# Design review: a minibinder for ThiS

The target is thiamine biosynthesis protein ThiS from a Dependentiae bacterium.

Target sequence: MGKINVKFGQLTKPLQSVRIKEGTVLESFCKSQGLEYGSSIRVNGQTAGRRQMLRPNDIITSIDDVDGG

Starting binder sequence: ESFFAFLRARNLSAREREAFEKEIQKDFQPYREKSFLKNAKKIVKRALRKKASKKTARRKLKKFFKKFSGVLSESFLQAALEKFLKEFEKEMQ

Modelled complex:
């Protein structure tokens, strides 16, 4: 069982390295970070599917508002 | 061949990966600034509605600004604090 590193950024947090299991899909990653998958989530600057498998060094960003709206 | 070239292009060198990361952060920064300004304005509006003291308004703004200290520069945050407090004082007159 391998682990990979991805980068994750939020409005109030700088881009940070996050270690996740190989095979993690985007929706599962969002959940692990306390977020809901939705239109505010991008992978490598582009919209991505709920079940898209994350790859090493993917950059995930969320533009969800700080106060949730 | 083009499919495999596409896959190879996604295996960026360290320099290419660093540049790509910087591009992503550059495009992301305006969203941070918009969220910051929007919420700072809400804090000022609430303070005005409650007729808070300048000291109270400063404290609430500084507490909120702290949330962005890792992603917005200190000079930007200081300039914003002065701007919003000046706006608060002007509207309270």
């Amino acid at each position: 069982m391998g682990k990979i590193n991805v980068k994750f950024g939020q409005l109030t947090k700088p881009l940070q390295s996050v270690r996740i299991k190989e095979g993690t899909v985007l929706e599962s990653f969002c959940k692990s970070q306390g977020l809901e998958y939705g239109s505010s989530i991008r992978v490598n600057g582009q919209t991505a599917g709920r079940r898209q498998m994350l790859r090493p060094n993917d950059i995930i960003t969320s533009i969800d508002d700080v106060d949730g709206g | 061949e083009s499919f495999f070239a596409f896959l190879r292009a996604r295996n960026l060198s360290a320099r290419e990966r660093e540049a790509f990361e910087k591009e992503i952060q550059k495009d992301f920064q305006p969203y941070r600034e918009k969220s910051f300004l929007k919420n700072a304005k809400k804090i000022v509006k609430r303070a005005l509605r409650k007729k808070a003291s300048k000291k109270t308004a400063r404290r609430k703004l500084k507490k909120f600004f702290k949330k962005f200290s890792g992603v917005l520069s200190e000079s930007f945050l200081q300039a914003a604090l002065e701007k919003f407090l000046k706006e608060f004082e002007k509207e309270m007159q």

All structures and binding outcomes here are computer predictions, not measurements.

1. The first variant carries p.Glu21Met in helix 2 of the binder. Glu21 forms a salt bridge with target Lys7 and rests against target Leu15 and Ile59. Predicted affinity falls sharply, and the starting design remains the current lead. No reliable pose emerges. Methionine could cover the hydrophobic residues but cannot pair with lysine, so the lost charge is a likely cause.

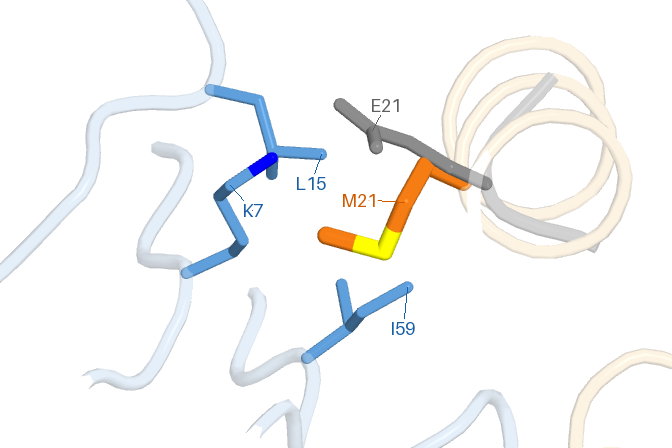
The p.Glu21Met replacement overlaid on the earlier pose near target Lys7, Leu15 and Ile59, with the old side chain gray, the new one orange and target residues blue. Only one of the repeated predictions is pictured each time, with dashes for its possible hydrogen bonds; the text follows the consensus of the predictions, so the two can differ.

2. This variant combines p.Leu7Tyr in helix 1 with p.Arg32Ser in helix 2. Binder Leu7 has no stable contact, while Arg32 hydrogen-bonds to the target backbone at Gln10, Leu11 and Lys13. The result is a much poorer predicted binder that cannot be placed with confidence. Serine is probably too short to reach that loop, although the tyrosine may also contribute.

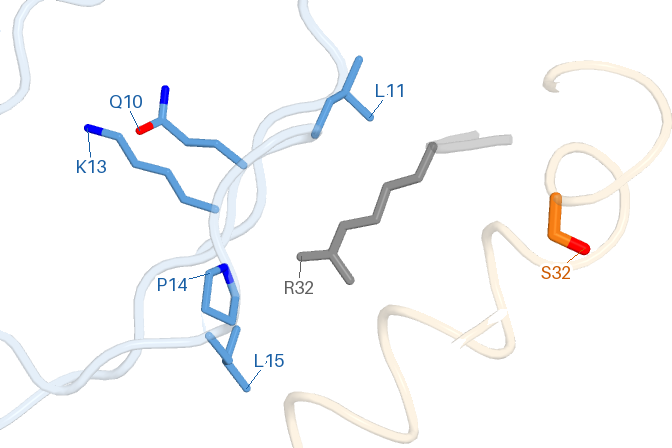
The p.Arg32Ser replacement overlaid on the earlier pose near target Gln10, Leu11 and Lys13.

3. The replacement p.Phe6Gln alters a helix 1 residue that makes no consistent contact with the target. Predicted affinity rises, and this variant becomes the current lead. Gln6 lies against target Val43 and hydrogen-bonds to its backbone and to Asn44. Binder Ala5 and Ala9 now meet target Gln46 and Asn44, respectively, and binder Arg10 bonds to the target's Met53 backbone. An amide can satisfy polar groups that a phenyl ring cannot, which appears to help seat helix 1.

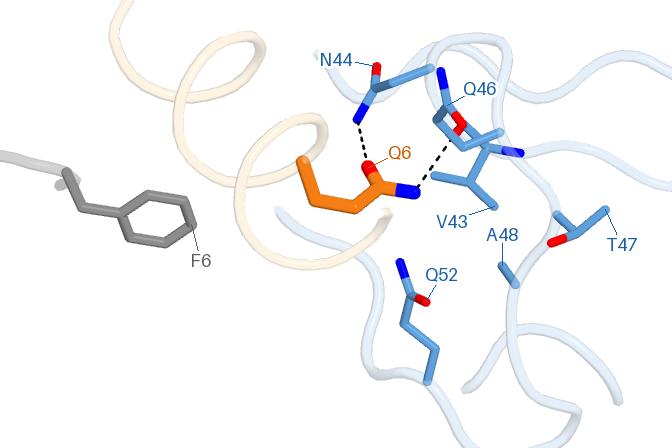
The p.Phe6Gln replacement, with the old binder overlaid on the new pose, near target Val43, Asn44 and Gln46.

4. Here p.Ser2Gly in helix 1 accompanies p.Gly70Ser in a loop. Binder Ser2 hydrogen-bonds to the backbone of target Thr47, and Gly70 has no regular partner. The pair is predicted to be harmless but brings no gain, so it is not kept. Gly2 only grazes target Gln46, while Ser70 bonds to the target's Thr12 backbone. The two changes may cancel, or neither bond may matter much.

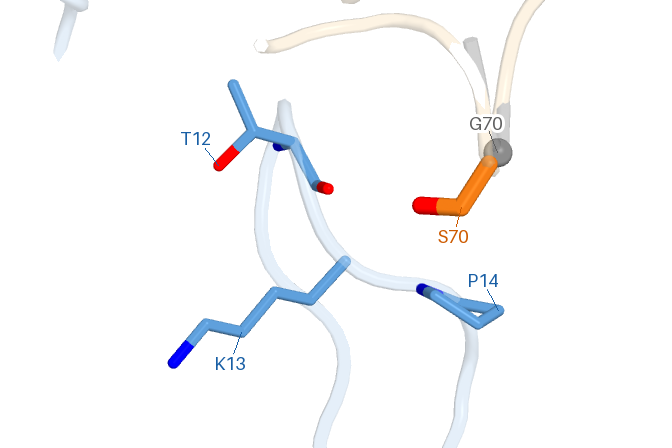
The p.Gly70Ser replacement beside target Thr12, Lys13 and Pro14.

5. Two helix 2 replacements come together, p.Phe28Tyr and p.Arg32Ser. Binder Phe28 lies across target Gly9 to Leu11 and Thr61 to Ile63, next to the loop whose backbone Arg32 holds. The combination is predicted to be very harmful and yields no trustworthy pose. The shared serine makes loss of Arg32 a suspect both here and in variant 2, but it is never tested alone. The tyrosine hydroxyl could also be hard to bury.

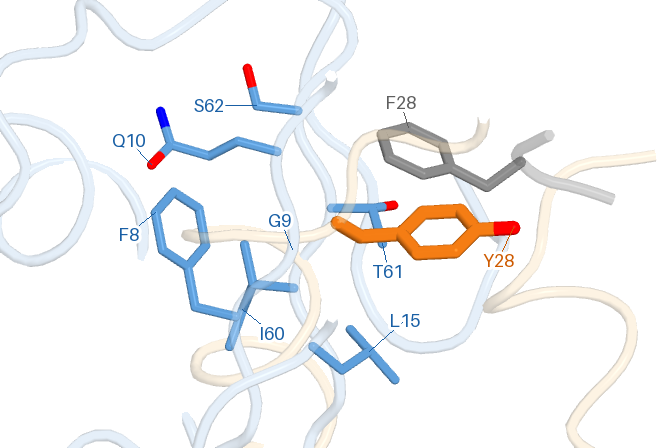
The p.Phe28Tyr replacement overlaid on the earlier pose near target Gly9, Gln10, Thr61 and Ser62.

6. This variant pairs p.Asn39Pro with p.Arg46Gln, both in helix 2. Binder Asn39 hydrogen-bonds to target Asp65 and touches Gly68, whereas Arg46 has no steady partner in the current lead. Predicted affinity drops steeply, with no dependable pose. Proline removes the side-chain amide and tends to disrupt helices, making it the likelier cause, though the two effects are not separated.

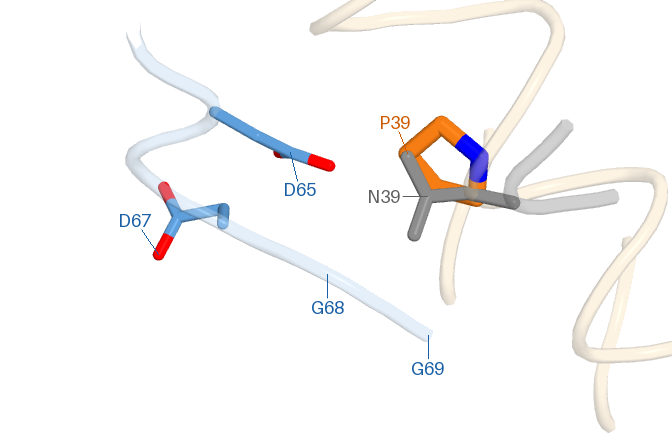
The p.Asn39Pro replacement overlaid on the earlier pose near target Asp65, Asp67 and Gly68.

7. The replacements are p.Ser2Met and p.Glu21Ala, at the binder residues that bond to target Thr47 and Lys7, respectively. This is a poorer predicted binder than the current lead. Met2 rests on target Gln46, and Ala21 scarcely reaches target Leu15 and Ile59. Binder Asn39 gains contact with target Asp67, but Gln6 loses its packing on target Val43 and Arg10 its bond to target Met53. As in variant 1, the missing salt bridge is a plausible cause, though Met2 may share responsibility.

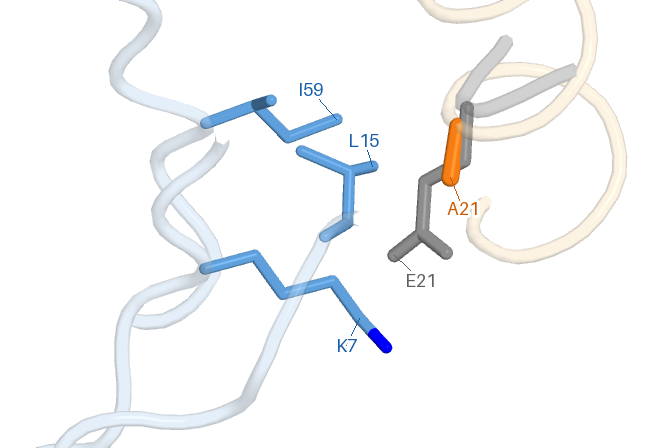
The p.Glu21Ala replacement beside target Lys7, Leu15 and Ile59.

8. In helix 2, p.Lys45Arg exchanges one positive side chain for another at a position with no lasting target contact. Predicted affinity is essentially unchanged, and the current lead stands. Arg45 finds no partner either, as expected of a conservative replacement away from the interface.

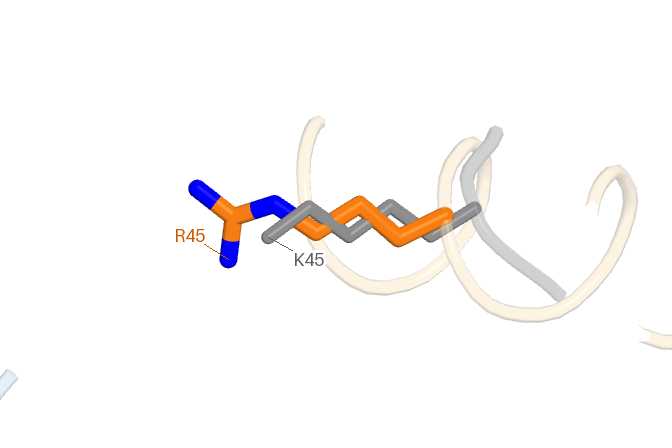
The p.Lys45Arg replacement, with no target residue close enough to draw.

9. The replacement p.Lys38Asn removes a helix 2 lysine that forms a salt bridge with target Asp65. It is predicted to be harmless, without earning a place in the current lead. Asn38 makes no stable contact, so this bridge seems dispensable, perhaps because binder Asn39 also engages Asp65.

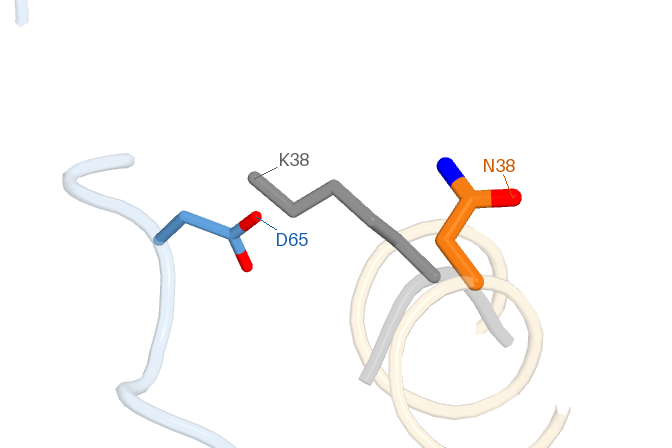
The p.Lys38Asn replacement beside target Asp65.

10. With p.Phe20His, the change falls on a helix 2 ring that sits against target Asn44 and Ile59. The variant is about as good a predicted binder as the current lead and is not adopted. His20 keeps both contacts and adds a hydrogen bond to Asn44. However, binder Gln6 loses its hold on target Val43, and Ala5 leaves target Gln46. Those losses may offset the new bond.

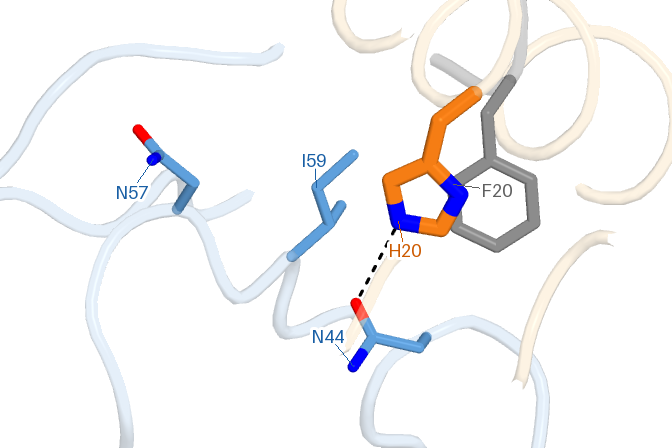
The p.Phe20His replacement beside target Asn44, Asn57 and Ile59.

11. Next, p.Phe28Asn alone replaces the ring that spans target Gly9 to Leu11 and Thr61 to Ile63. Predicted affinity falls a long way, and no convincing pose remains. A short, polar side chain probably cannot supply the nonpolar packing that this patch needs.

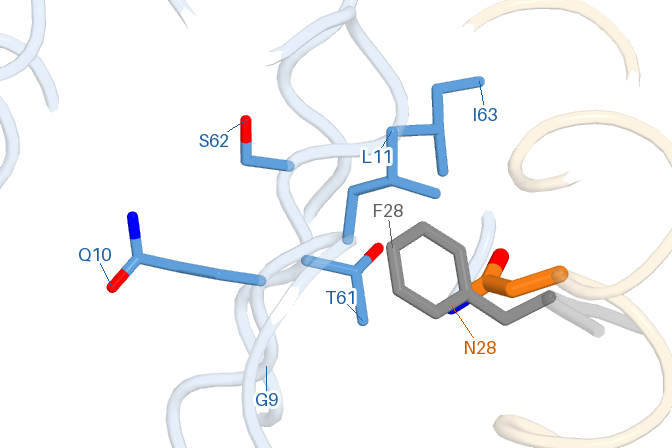
The p.Phe28Asn replacement beside target Gly9 to Leu11 and Thr61 to Ile63.

12. This variant joins p.Phe28Met to p.Ser35Asn in helix 2. Binder Phe28 covers the patch just described, while Ser35 only brushes target Leu11 and Asp65 in the current lead. The pair is predicted to be helpful, and the variant becomes the current lead. Met28 keeps contact with target Gly9, Gln10 and Thr61. Asn35 packs against target Leu11 and Val66 and hydrogen-bonds to Asp65, and binder Gln25 gains target Pro14. Methionine plausibly preserves enough nonpolar bulk, without tyrosine's hydroxyl, while Asn35 reaches farther than serine. Neither replacement can be credited alone.

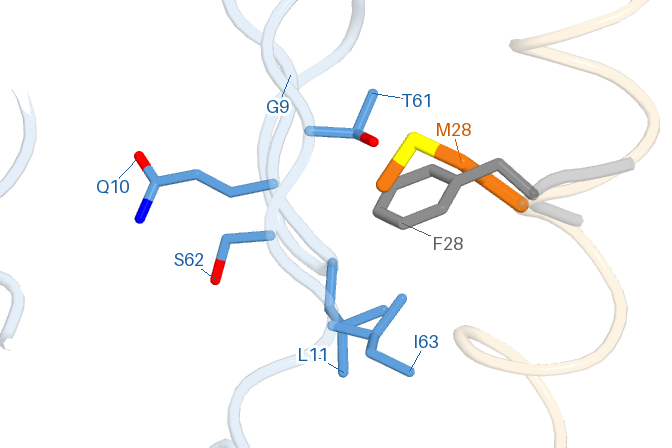
The p.Phe28Met replacement beside target Gly9 to Leu11 and Thr61 to Ile63.

13. The replacements p.Glu1Asn at the binder's N terminus and p.Leu7Glu in helix 1 affect residues with no steady target contact. Predicted affinity holds level, and neither is kept. Both new side chains also lack partners. Binder Ser2 loses its bond to target Thr47, suggesting that this bond contributes little.

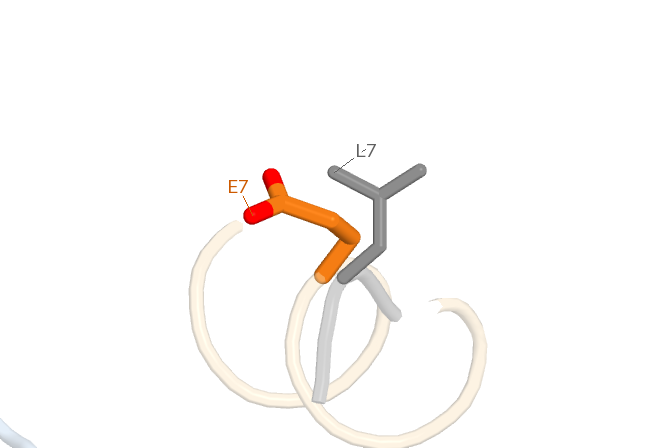
The p.Leu7Glu replacement, with no target residue close enough to draw.

14. Here p.Arg10Ile in helix 1 comes with p.Lys38Arg in helix 2. Binder Arg10 forms a salt bridge with target Asp58, bonds to the Met53 backbone and lies against Arg55 despite their like charges. Binder Lys38 pairs with target Asp65. The variant is a poorer predicted binder and is set aside. Ile10 has no stable contact, and Arg38 hardly reaches Asp65. Binder Asn39 gains target Gly68, but Ser2, Ala5 and Gln6 all lose contacts. Since the Lys38 bridge appears expendable in variant 9, losing Arg10 is the likelier cause.

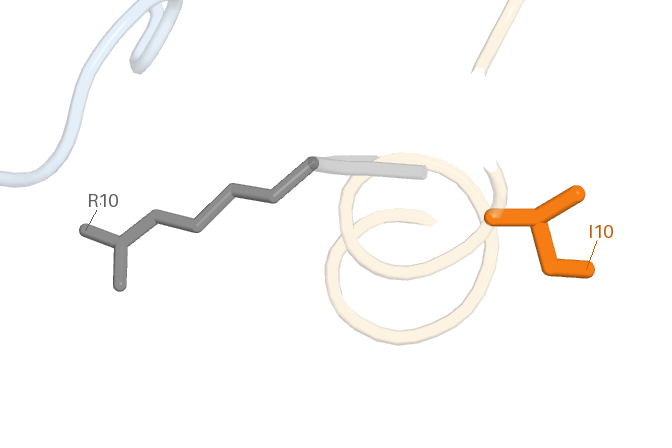
The p.Arg10Ile replacement, with the old binder overlaid on the new pose and no target residue close enough to draw.

15. This time p.Glu1Asn stands alone, at a binder position with no regular partner. It is predicted to be neutral, leaving the current lead in place. Asn1 also stays free of the target, consistent with variant 13.

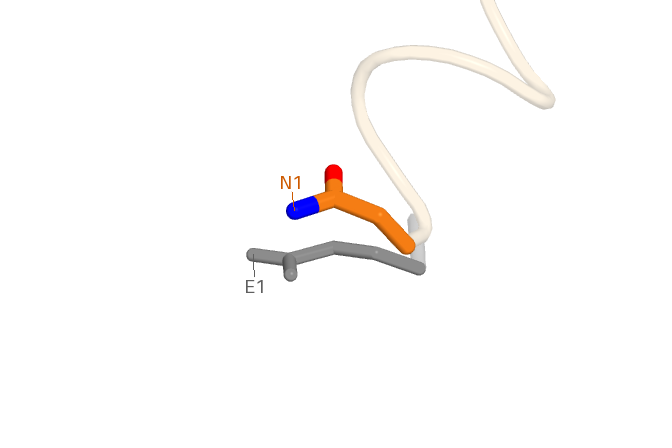
The p.Glu1Asn replacement, with no target residue close enough to draw.

16. The replacement p.Arg10Tyr removes the binder arginine that engages target Met53, Arg55 and Asp58. Predicted affinity falls, and the replacement is dropped. Tyr10 lies against Arg55 and hydrogen-bonds to Asp58, but lacks the salt bridge and the Met53 bond. Binder Ser2 and Gln6 lose contacts too. Together with variant 14, this suggests that arginine anchors helix 1 well enough to outweigh repulsion from target Arg55.

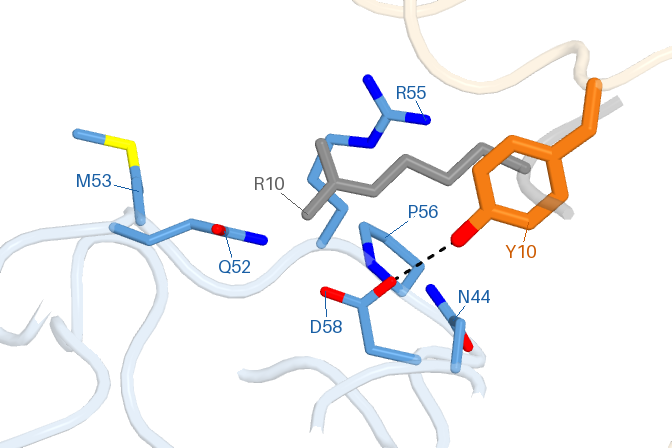
The p.Arg10Tyr replacement beside target Met53, Arg55 and Asp58.

The best design is variant 12, carrying p.Phe6Gln, p.Phe28Met and p.Ser35Asn. It is a far better predicted binder than the starting design, with a confidently modelled interface.

Final binder sequence: ESFFAQLRARNLSAREREAFEKEIQKDMQPYREKNFLKNAKKIVKRALRKKASKKTARRKLKKFFKKFSGVLSESFLQAALEKFLKEFEKEMQ

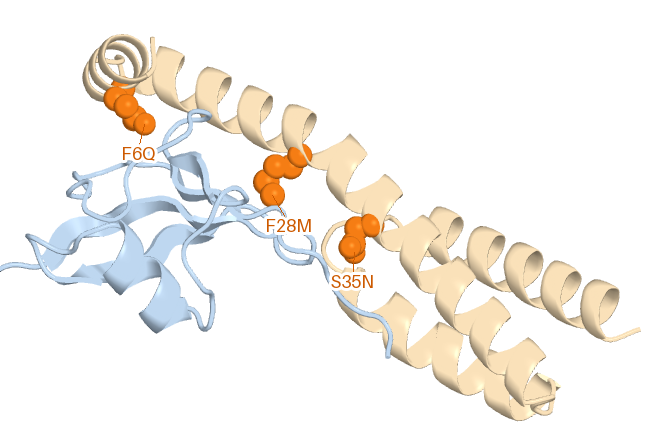
The final complex, with the target pale blue, the binder pale orange and side chains that differ from the start as orange spheres.

Against ThiS, the predictions favor a helix 2 with glutamate at binder position 21 for target Lys7 and a sizeable nonpolar side chain at 28 for the patch around target Gly9 and Thr61. The best combination tried pairs Met28 with Asn35, which reaches target Asp65. Binder Arg32, which holds the target backbone at Gln10, Leu11 and Lys13, and Asn39 beside target Asp65 look worth keeping, though the evidence comes from paired replacements. On helix 1, the predictions favor glutamine at 6 for target Val43 and Asn44, and arginine at 10 for target Met53 and Asp58. Binder positions 1, 38 and 45 tolerate the neutral or conservative changes tried, and 20 accepts histidine. The predictions argue against uncharged residues at 10 or 21, a small polar residue at 28 and, less directly, serine at 32 or proline at 39.